# Reshaping a minibinder against a bAvd-like protein

The surface covered by this 68-residue minibinder is a mostly helical face of a bAvd-like domain-containing protein. Methionine, valine and isoleucine side chains form an oily patch there, with acidic and basic residues around it. All structures and binding effects described here came from computational prediction, and none from the bench.

Target sequence: MDNLQLRQRIVRSMIRVSERTANMRKPEKFEYRKHMTAAFMDMLELCIEANRARGSRRAELQNKMDTKLDVLRSLVDTAVSPEDRLISPGLHEIWSKELNEIGRMLGGWKKSNE

Starting binder: SNYTLEPYVEEKDGKIILYIKVVDKDGNTVKEFAWEYKSKKSFEVDKDGNLYELPLDLVELLDLPNSV

The predicted pose of the binder on its target:
Amino acid sequence: MDNLQLRQRIVRSMIRVSERTANMRKPEKFEYRKHMTAAFMDMLELCIEANRARGSRRAELQNKMDTKLDVLRSLVDTAVSPEDRLISPGLHEIWSKELNEIGRMLGGWKKSNE
Amino acid sequence: SNYTLEPYVEEKDGKIILYIKVVDKDGNTVKEFAWEYKSKKSFEVDKDGNLYELPLDLVELLDLPNSV
Repeated sequence: MDNLQLRQRIVRSMIRVSERTANMRKPEKFEYRKHMTAAFMDMLELCIEANRARGSRRAELQNKMDTKLDVLRSLVDTAVSPEDRLISPGLHEIWSKELNEIGRMLGGWKKSNE
Repeated sequence: SNYTLEPYVEEKDGKIILYIKVVDKDGNTVKEFAWEYKSKKSFEVDKDGNLYELPLDLVELLDLPNSV
């Protein structure tokens, strides 16, 4: 699987989160945007490093990408909680599907190492 | 009428650059920004593709289309 397609998916998802939260005025929503952007950027950096690496080092970096994806899933889940209500259940579903797509692409890339 | 951000990642001369096109409802690019991964620098992109540095981090850069 082409690493370029995965990088582009990561940044596209990051941009969509930024676009859909741009008009939220609550201080918690501003901090939410910062946490989401940081997690996507961490995953992008790992993706770039994994592309340059080979063998067990590449696999290690790809596994760290899975961890960052789990961080993103947790941030999305927390945002829909009844206590925070930063995003709607509908938006939660959309972002969860986008994160699952990234996960499938990453899984395919990991298999191509073998 | 709202604007849409269209991202593109390019690797050129050993640099990873995130380009962000600001697109209007008719599909026209009305502004373009760039962010370079290693330097963490942000830029405005002119019509000829020249980069002019902006003193903004990535989160601030992504917010520009909505702050006008």

The binder began with its strands against the target's V11, I15, M41 and I48, and its helix against M14, S18 and T37. Each mutant carried one or two swaps in the binder and was compared with the working design, meaning the best one so far.

## 1. W35->F

Predicted affinity rose with W35->F, and this mutant became the working design. On the binder's third strand, both rings packed against the target's M41. Methionine is a good partner for aromatic rings and the smaller one may have fitted more easily, but the contacts showed no difference.

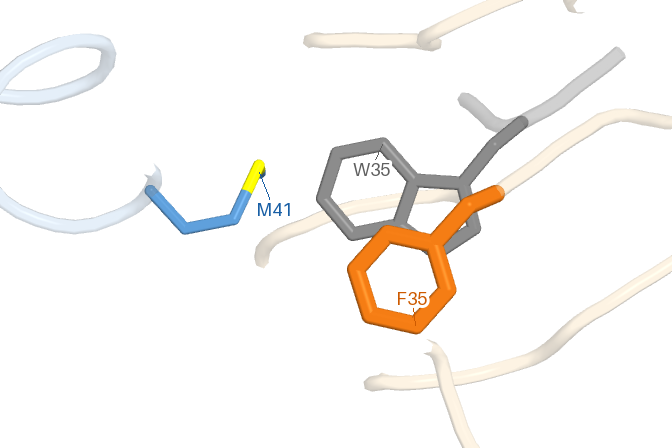
W35->F beside the target's M41, with the old side chain gray, the new one orange and target residues blue. Dashes in these pictures mark polar contacts in a single prediction; the text counts only contacts that most of the models share.

## 2. V9->N + L62->F

V9->N + L62->F came out far behind in the prediction. V9, on the first strand, had rested on the target's L44, and L62, in the helix, on I15. The mutant could not be placed reliably. A polar amide on an oily surface or an oversized ring could each have been responsible.

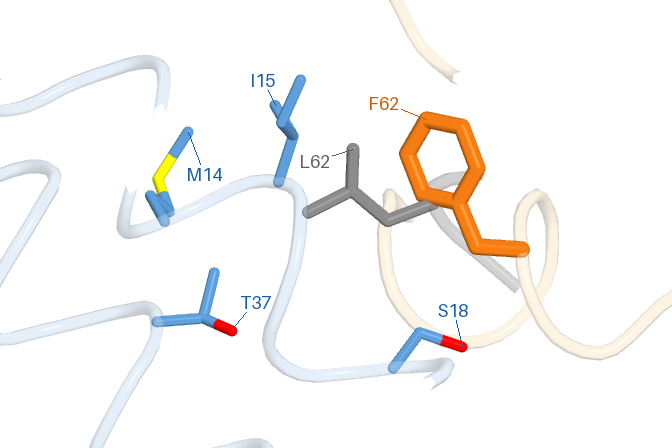
L62->F, overlaid on the earlier pose, near the target's M14, I15, S18 and T37.

## 3. L58->M

L58->M gave a poorer predicted binder. The helix's L58 had nestled against the target's M14, T37 and M41, and with methionine the binding position became uncertain. Both side chains are hydrophobic, so leucine's compact, branched shape probably mattered.

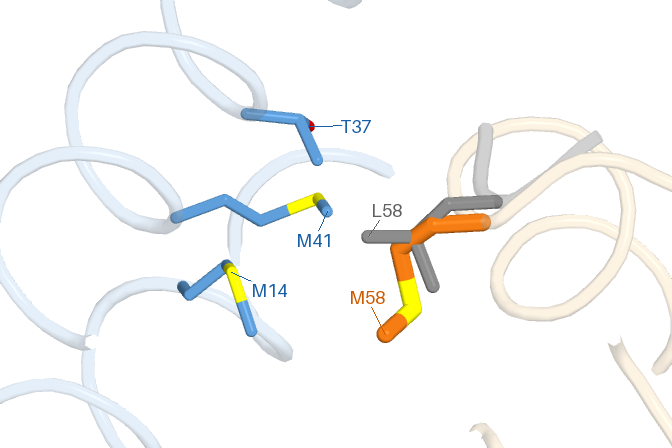
L58->M among the target's M14, T37 and M41.

## 4. E11->N + L18->F

With E11->N + L18->F, predicted affinity fell sharply. E11, on the first strand, had lain against the target's I48 and formed a salt bridge with R52. L18, on the second, had only grazed V11, M14 and M41. No dependable binding arrangement emerged, leaving both the lost charge and the added bulk as suspects.

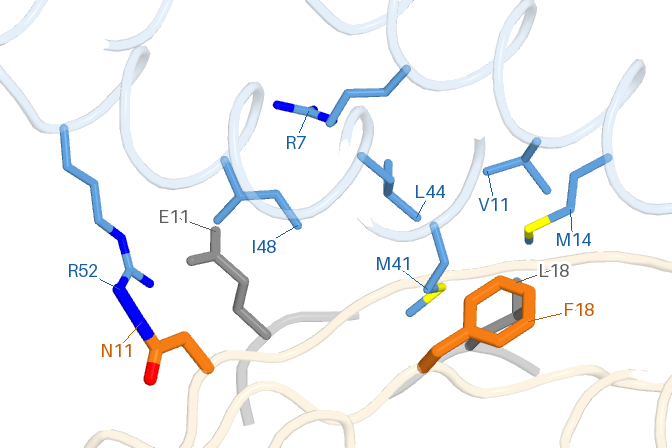
E11->N + L18->F near the target's V11, M14, M41, I48 and R52.

## 5. I16->A + L58->F

Predicted affinity was lower for I16->A + L58->F. Shortening second-strand I16 kept its contact with the target's I48 but lost E45, while F58 had the same neighbors as leucine. Elsewhere, the binder's Y37 lost its hydrogen bond to the target's D42, and its K38 came near the like-charged R52. The cost could not be assigned to one swap.

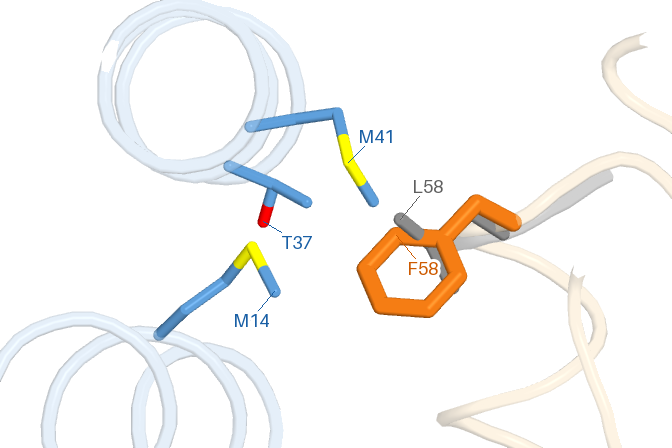
L58->F against the target's M14, T37 and M41.

## 6. Y37->K + N66->F

Y37->K + N66->F came out ahead in the prediction and became the working design. The loop residue Y37 had packed against the target's M41 and E45 and hydrogen-bonded to D42. Lysine kept the M41 contact and formed salt bridges with both acids. In the helix, F66 gave up asparagine's hydrogen bond to the target's S18 and merely brushed it. The charge pairing looked favorable, but this mutant could not separate the two swaps.

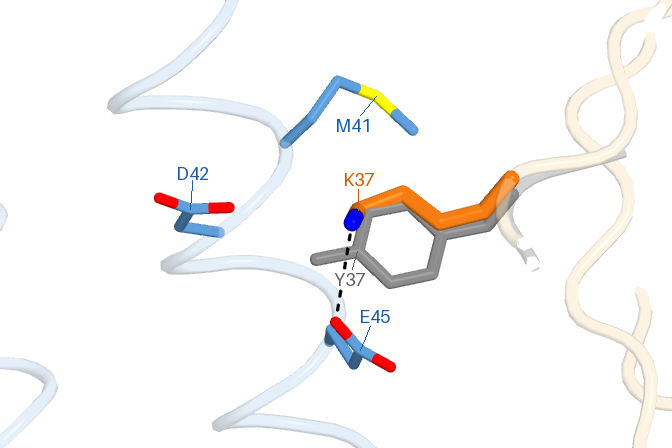
Y37->K facing the target's M41, D42 and E45.

## 7. E60->Q + P65->I

Predicted affinity rose greatly with E60->Q + P65->I, and both swaps were carried forward. Neither helix position touched the target steadily, before or after. However, the binder's F66 now settled onto the target's I15 and S18, and its L5 gained a backbone hydrogen bond to R12, while its D63 lost a hydrogen bond to S18.

Proline disrupts helices, so replacing it may have helped position the neighboring F66. Removing the negative charge at 60 could also have contributed.

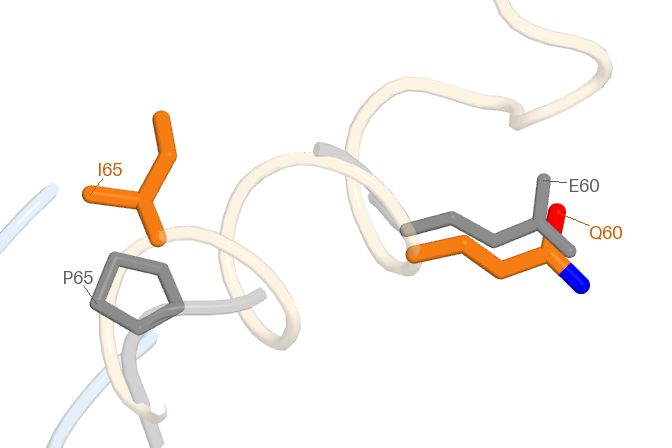
E60->Q + P65->I, with no target residue close enough to be drawn.

## 8. L18->W

L18->W was a much poorer predicted binder. Leucine had packed against the target's V11, whereas the tryptophan mutant had no trustworthy placement. The large double ring probably could not fit between the binder's strand and the target's helices.

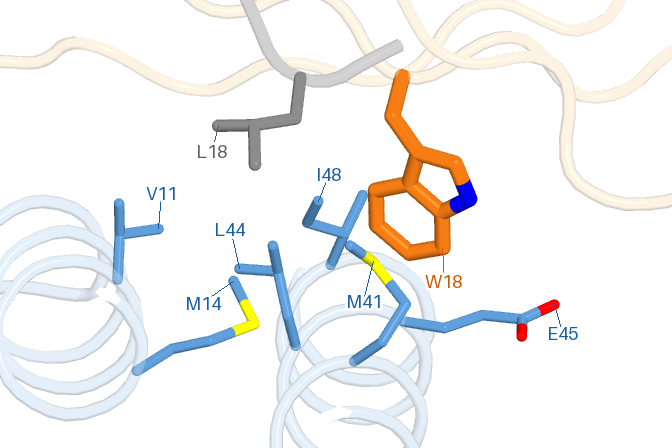
L18->W near the target's V11, M14, M41 and L44.

## 9. E11->L + F35->Y

Predicted affinity barely moved with E11->L + F35->Y, so the working design stayed. L11 still lay against the target's R52 but lost the salt bridge and the I48 contact. Y35 packed against M41 as phenylalanine had. Unless the swaps offset each other, that salt bridge was dispensable and the added hydroxyl harmless.

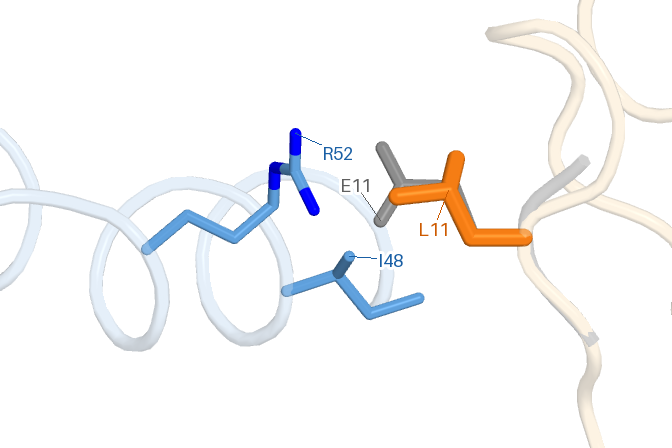
E11->L beside the target's I48 and R52.

## 10. K37->L + F66->Y

For K37->L + F66->Y, predicted affinity dropped steeply. Leucine could not form salt bridges with the target's D42 and E45, and lay against L44 and E45. Y66 traded packing on the target's I15 for a hydrogen bond to its backbone, kept S18 and E19, and reached A22. The binder's L5 also lost its hydrogen bond to R12. Either swap may have unsettled the fit.

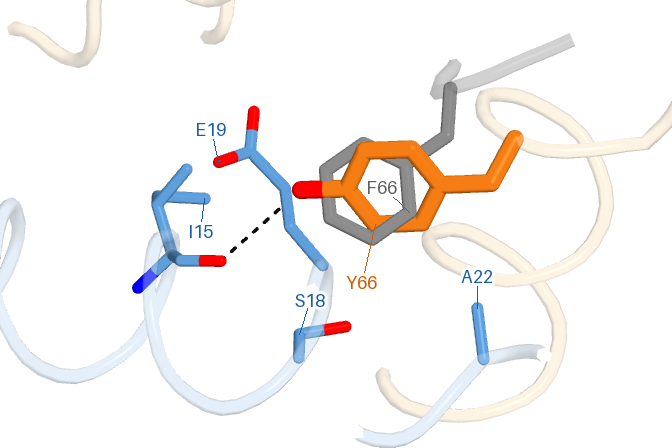
F66->Y near the target's I15, S18, E19 and A22.

## 11. L58->M + F66->N

L58->M + F66->N finished behind the working design in the prediction. M58 kept the target's M14 but exchanged M41 for T37. N66 touched only E19, leaving the ring's contacts with I15 and S18 behind. Since methionine had already been unfavorable alone, the ring's share was unclear.

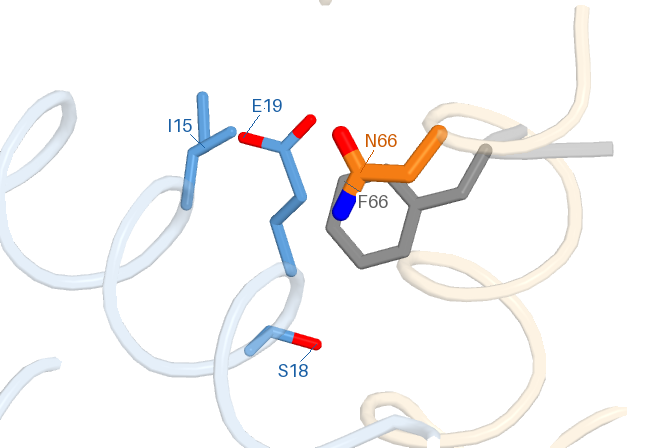
F66->N beside the target's I15, S18 and E19.

## 12. K37->E + F66->D

The prediction put K37->E + F66->D far behind. E37 replaced the salt bridges with a negative charge close to the target's own E45. D66 gained a hydrogen bond to the target's S18 and a salt bridge with R33, but left I15. These polar gains apparently could not make up for charge repulsion and lost packing.

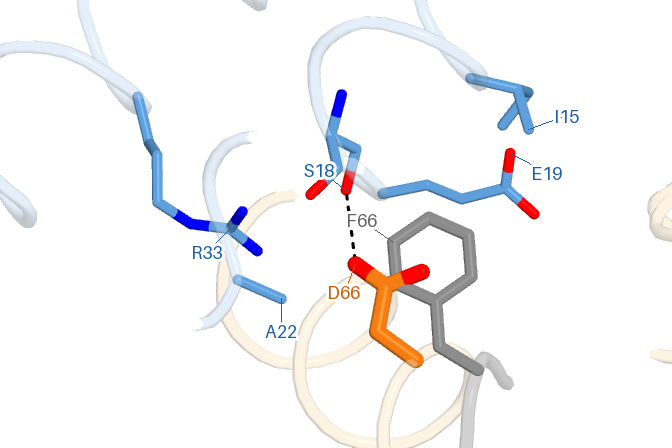
F66->D near the target's I15, S18, A22 and R33.

## 13. L18->V + K37->E

Predicted affinity fell with L18->V + K37->E. The shorter V18 touched the target's M41 in place of V11, and E37 again faced the like-charged E45. The drop was smaller than when E37 accompanied D66, hinting that losing F66 had added to that earlier cost.

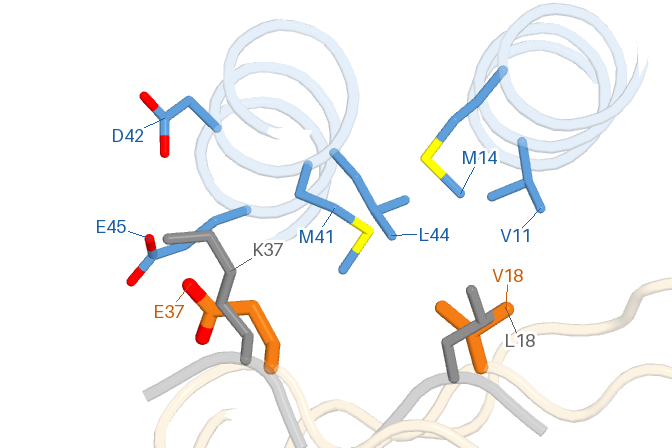
L18->V + K37->E near the target's V11, M41, D42 and E45.

## 14. E11->K + L18->N

E11->K + L18->N had much lower predicted affinity. The binder's E11 had paired with the target's R52 and its L18 had rested on V11, but the mutant's position could not be established. Lysine may have repelled R52, and asparagine would be poorly matched to the oily patch.

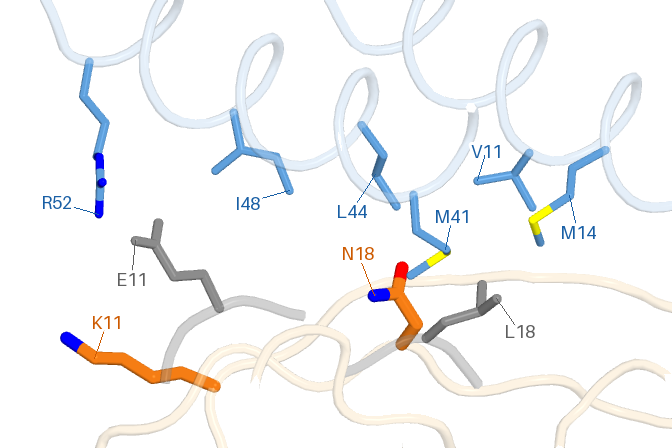
E11->K + L18->N, overlaid on the earlier pose, near the target's V11, M41, I48 and R52.

## 15. K37->Y

Restoring tyrosine with K37->Y left predicted affinity about level, and lysine was kept. Y37 packed against the same target residues, M41, D42 and E45, with a hydrogen bond to D42 replacing the salt bridges. This suggested that mutant 6 owed more to F66 than to lysine, although the helix had changed since then.

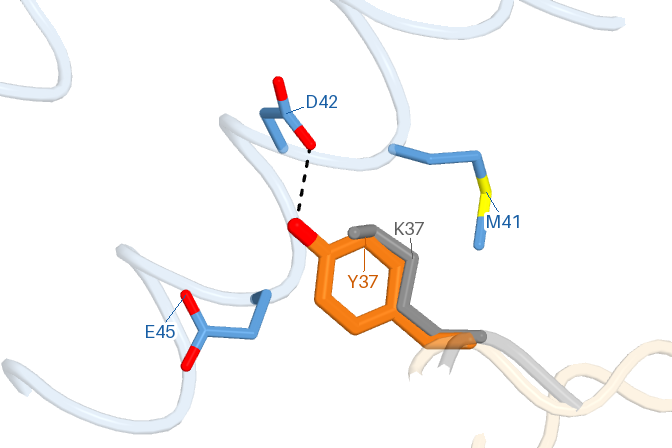
K37->Y against the target's M41, D42 and E45.

## 16. L62->F + D63->Y

L62->F + D63->Y made a far poorer predicted binder. Leucine had only skimmed the target's I15, S18 and T37, while F62 pressed against these and M14. Its helix neighbor Y63 touched A22 and lacked aspartate's salt bridge with R33. Meanwhile, the binder's L18, F35 and L58 lost contact with V11, M41 and M14, respectively, so the added bulk may have displaced existing packing.

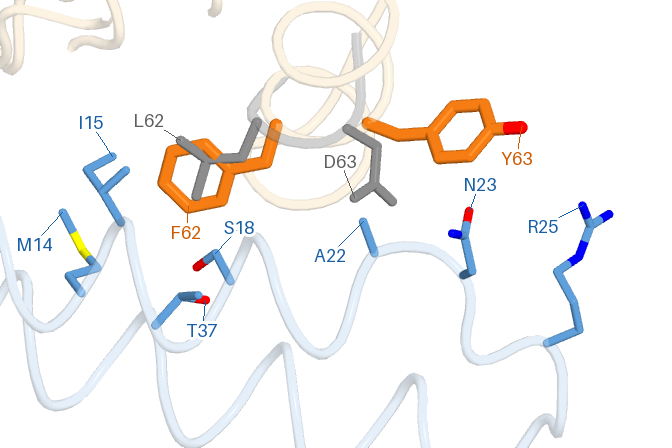
L62->F + D63->Y near the target's M14, I15, S18, A22 and T37.

## 17. I16->L + V59->A

Predicted affinity was lower with I16->L + V59->A. L16 preserved isoleucine's contacts with the target's E45 and I48. In the helix, V59 had covered the target's R33, K34 and T37, but alanine reached only R33. That lost packing was the more visible explanation, though the shape change at 16 may also have counted.

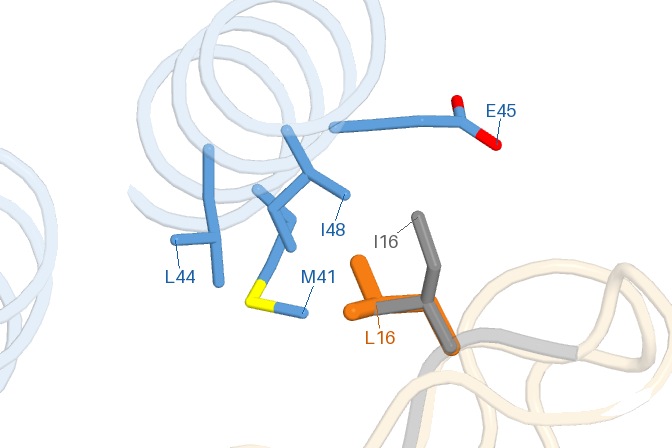
I16->L near the target's M41, L44, E45 and I48.

## 18. K37->R + F66->Y

With K37->R + F66->Y, predicted affinity fell a long way. Arginine retained the salt bridges with the target's D42 and E45. Y66 left I15 and S18 to lie against E19 and A22, and the binder's L5 lost its hydrogen bond to R12. Both Y66 mutants had lost that bond and the ring's packing on I15, pointing toward the extra hydroxyl, although tyrosine was never tried alone.

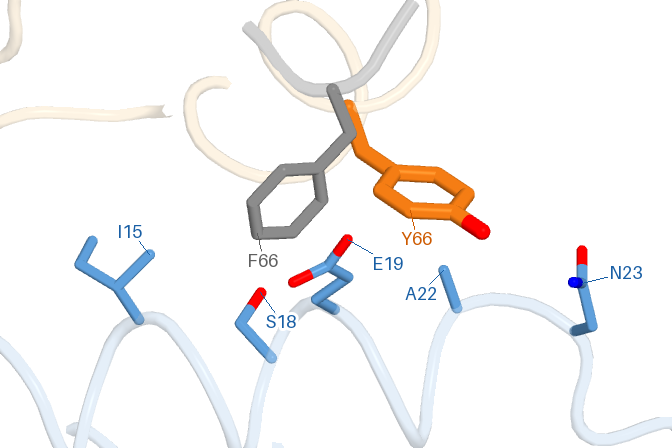
F66->Y near the target's I15, S18, E19 and A22.

## What this target wants

The best design was mutant 7, carrying W35->F + Y37->K + E60->Q + P65->I + N66->F. Its predicted affinity was far higher than the starting binder's, and its interface was modelled with confidence.

Final binder: SNYTLEPYVEEKDGKIILYIKVVDKDGNTVKEFAFEKKSKKSFEVDKDGNLYELPLDLVQLLDLIFSV

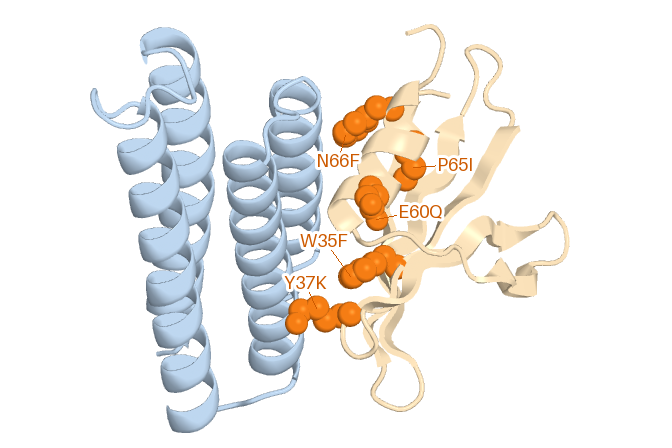
The final complex, with the target pale blue, the binder pale orange and the side chains changed from the start as orange spheres.

The predictions favored well-fitted hydrophobic side chains across the center: the binder's L18 on the target's V11, L58 on M14 and M41, F35 on M41, and F66 on I15. The binder's P7, V9, I16 and V59 extended that packing. Away from direct contact, the helix did better with Q60 and I65 together than with glutamate and proline.

At the edges, binder position 37 accepted lysine or tyrosine, both able to donate hydrogen bonds to the acidic D42/E45 patch. The binder's D57, D63 and E11 paired with the target's K34, R33 and R52, though the last pairing appeared optional.

The clearest things to avoid were tryptophan at binder position 18 and methionine at 58, each unfavorable alone. Paired swaps also argued, less directly, against a ring at 62, an acid at 37, a shortened side chain at 59, and polar replacements for L18 or F66, including tyrosine at 66.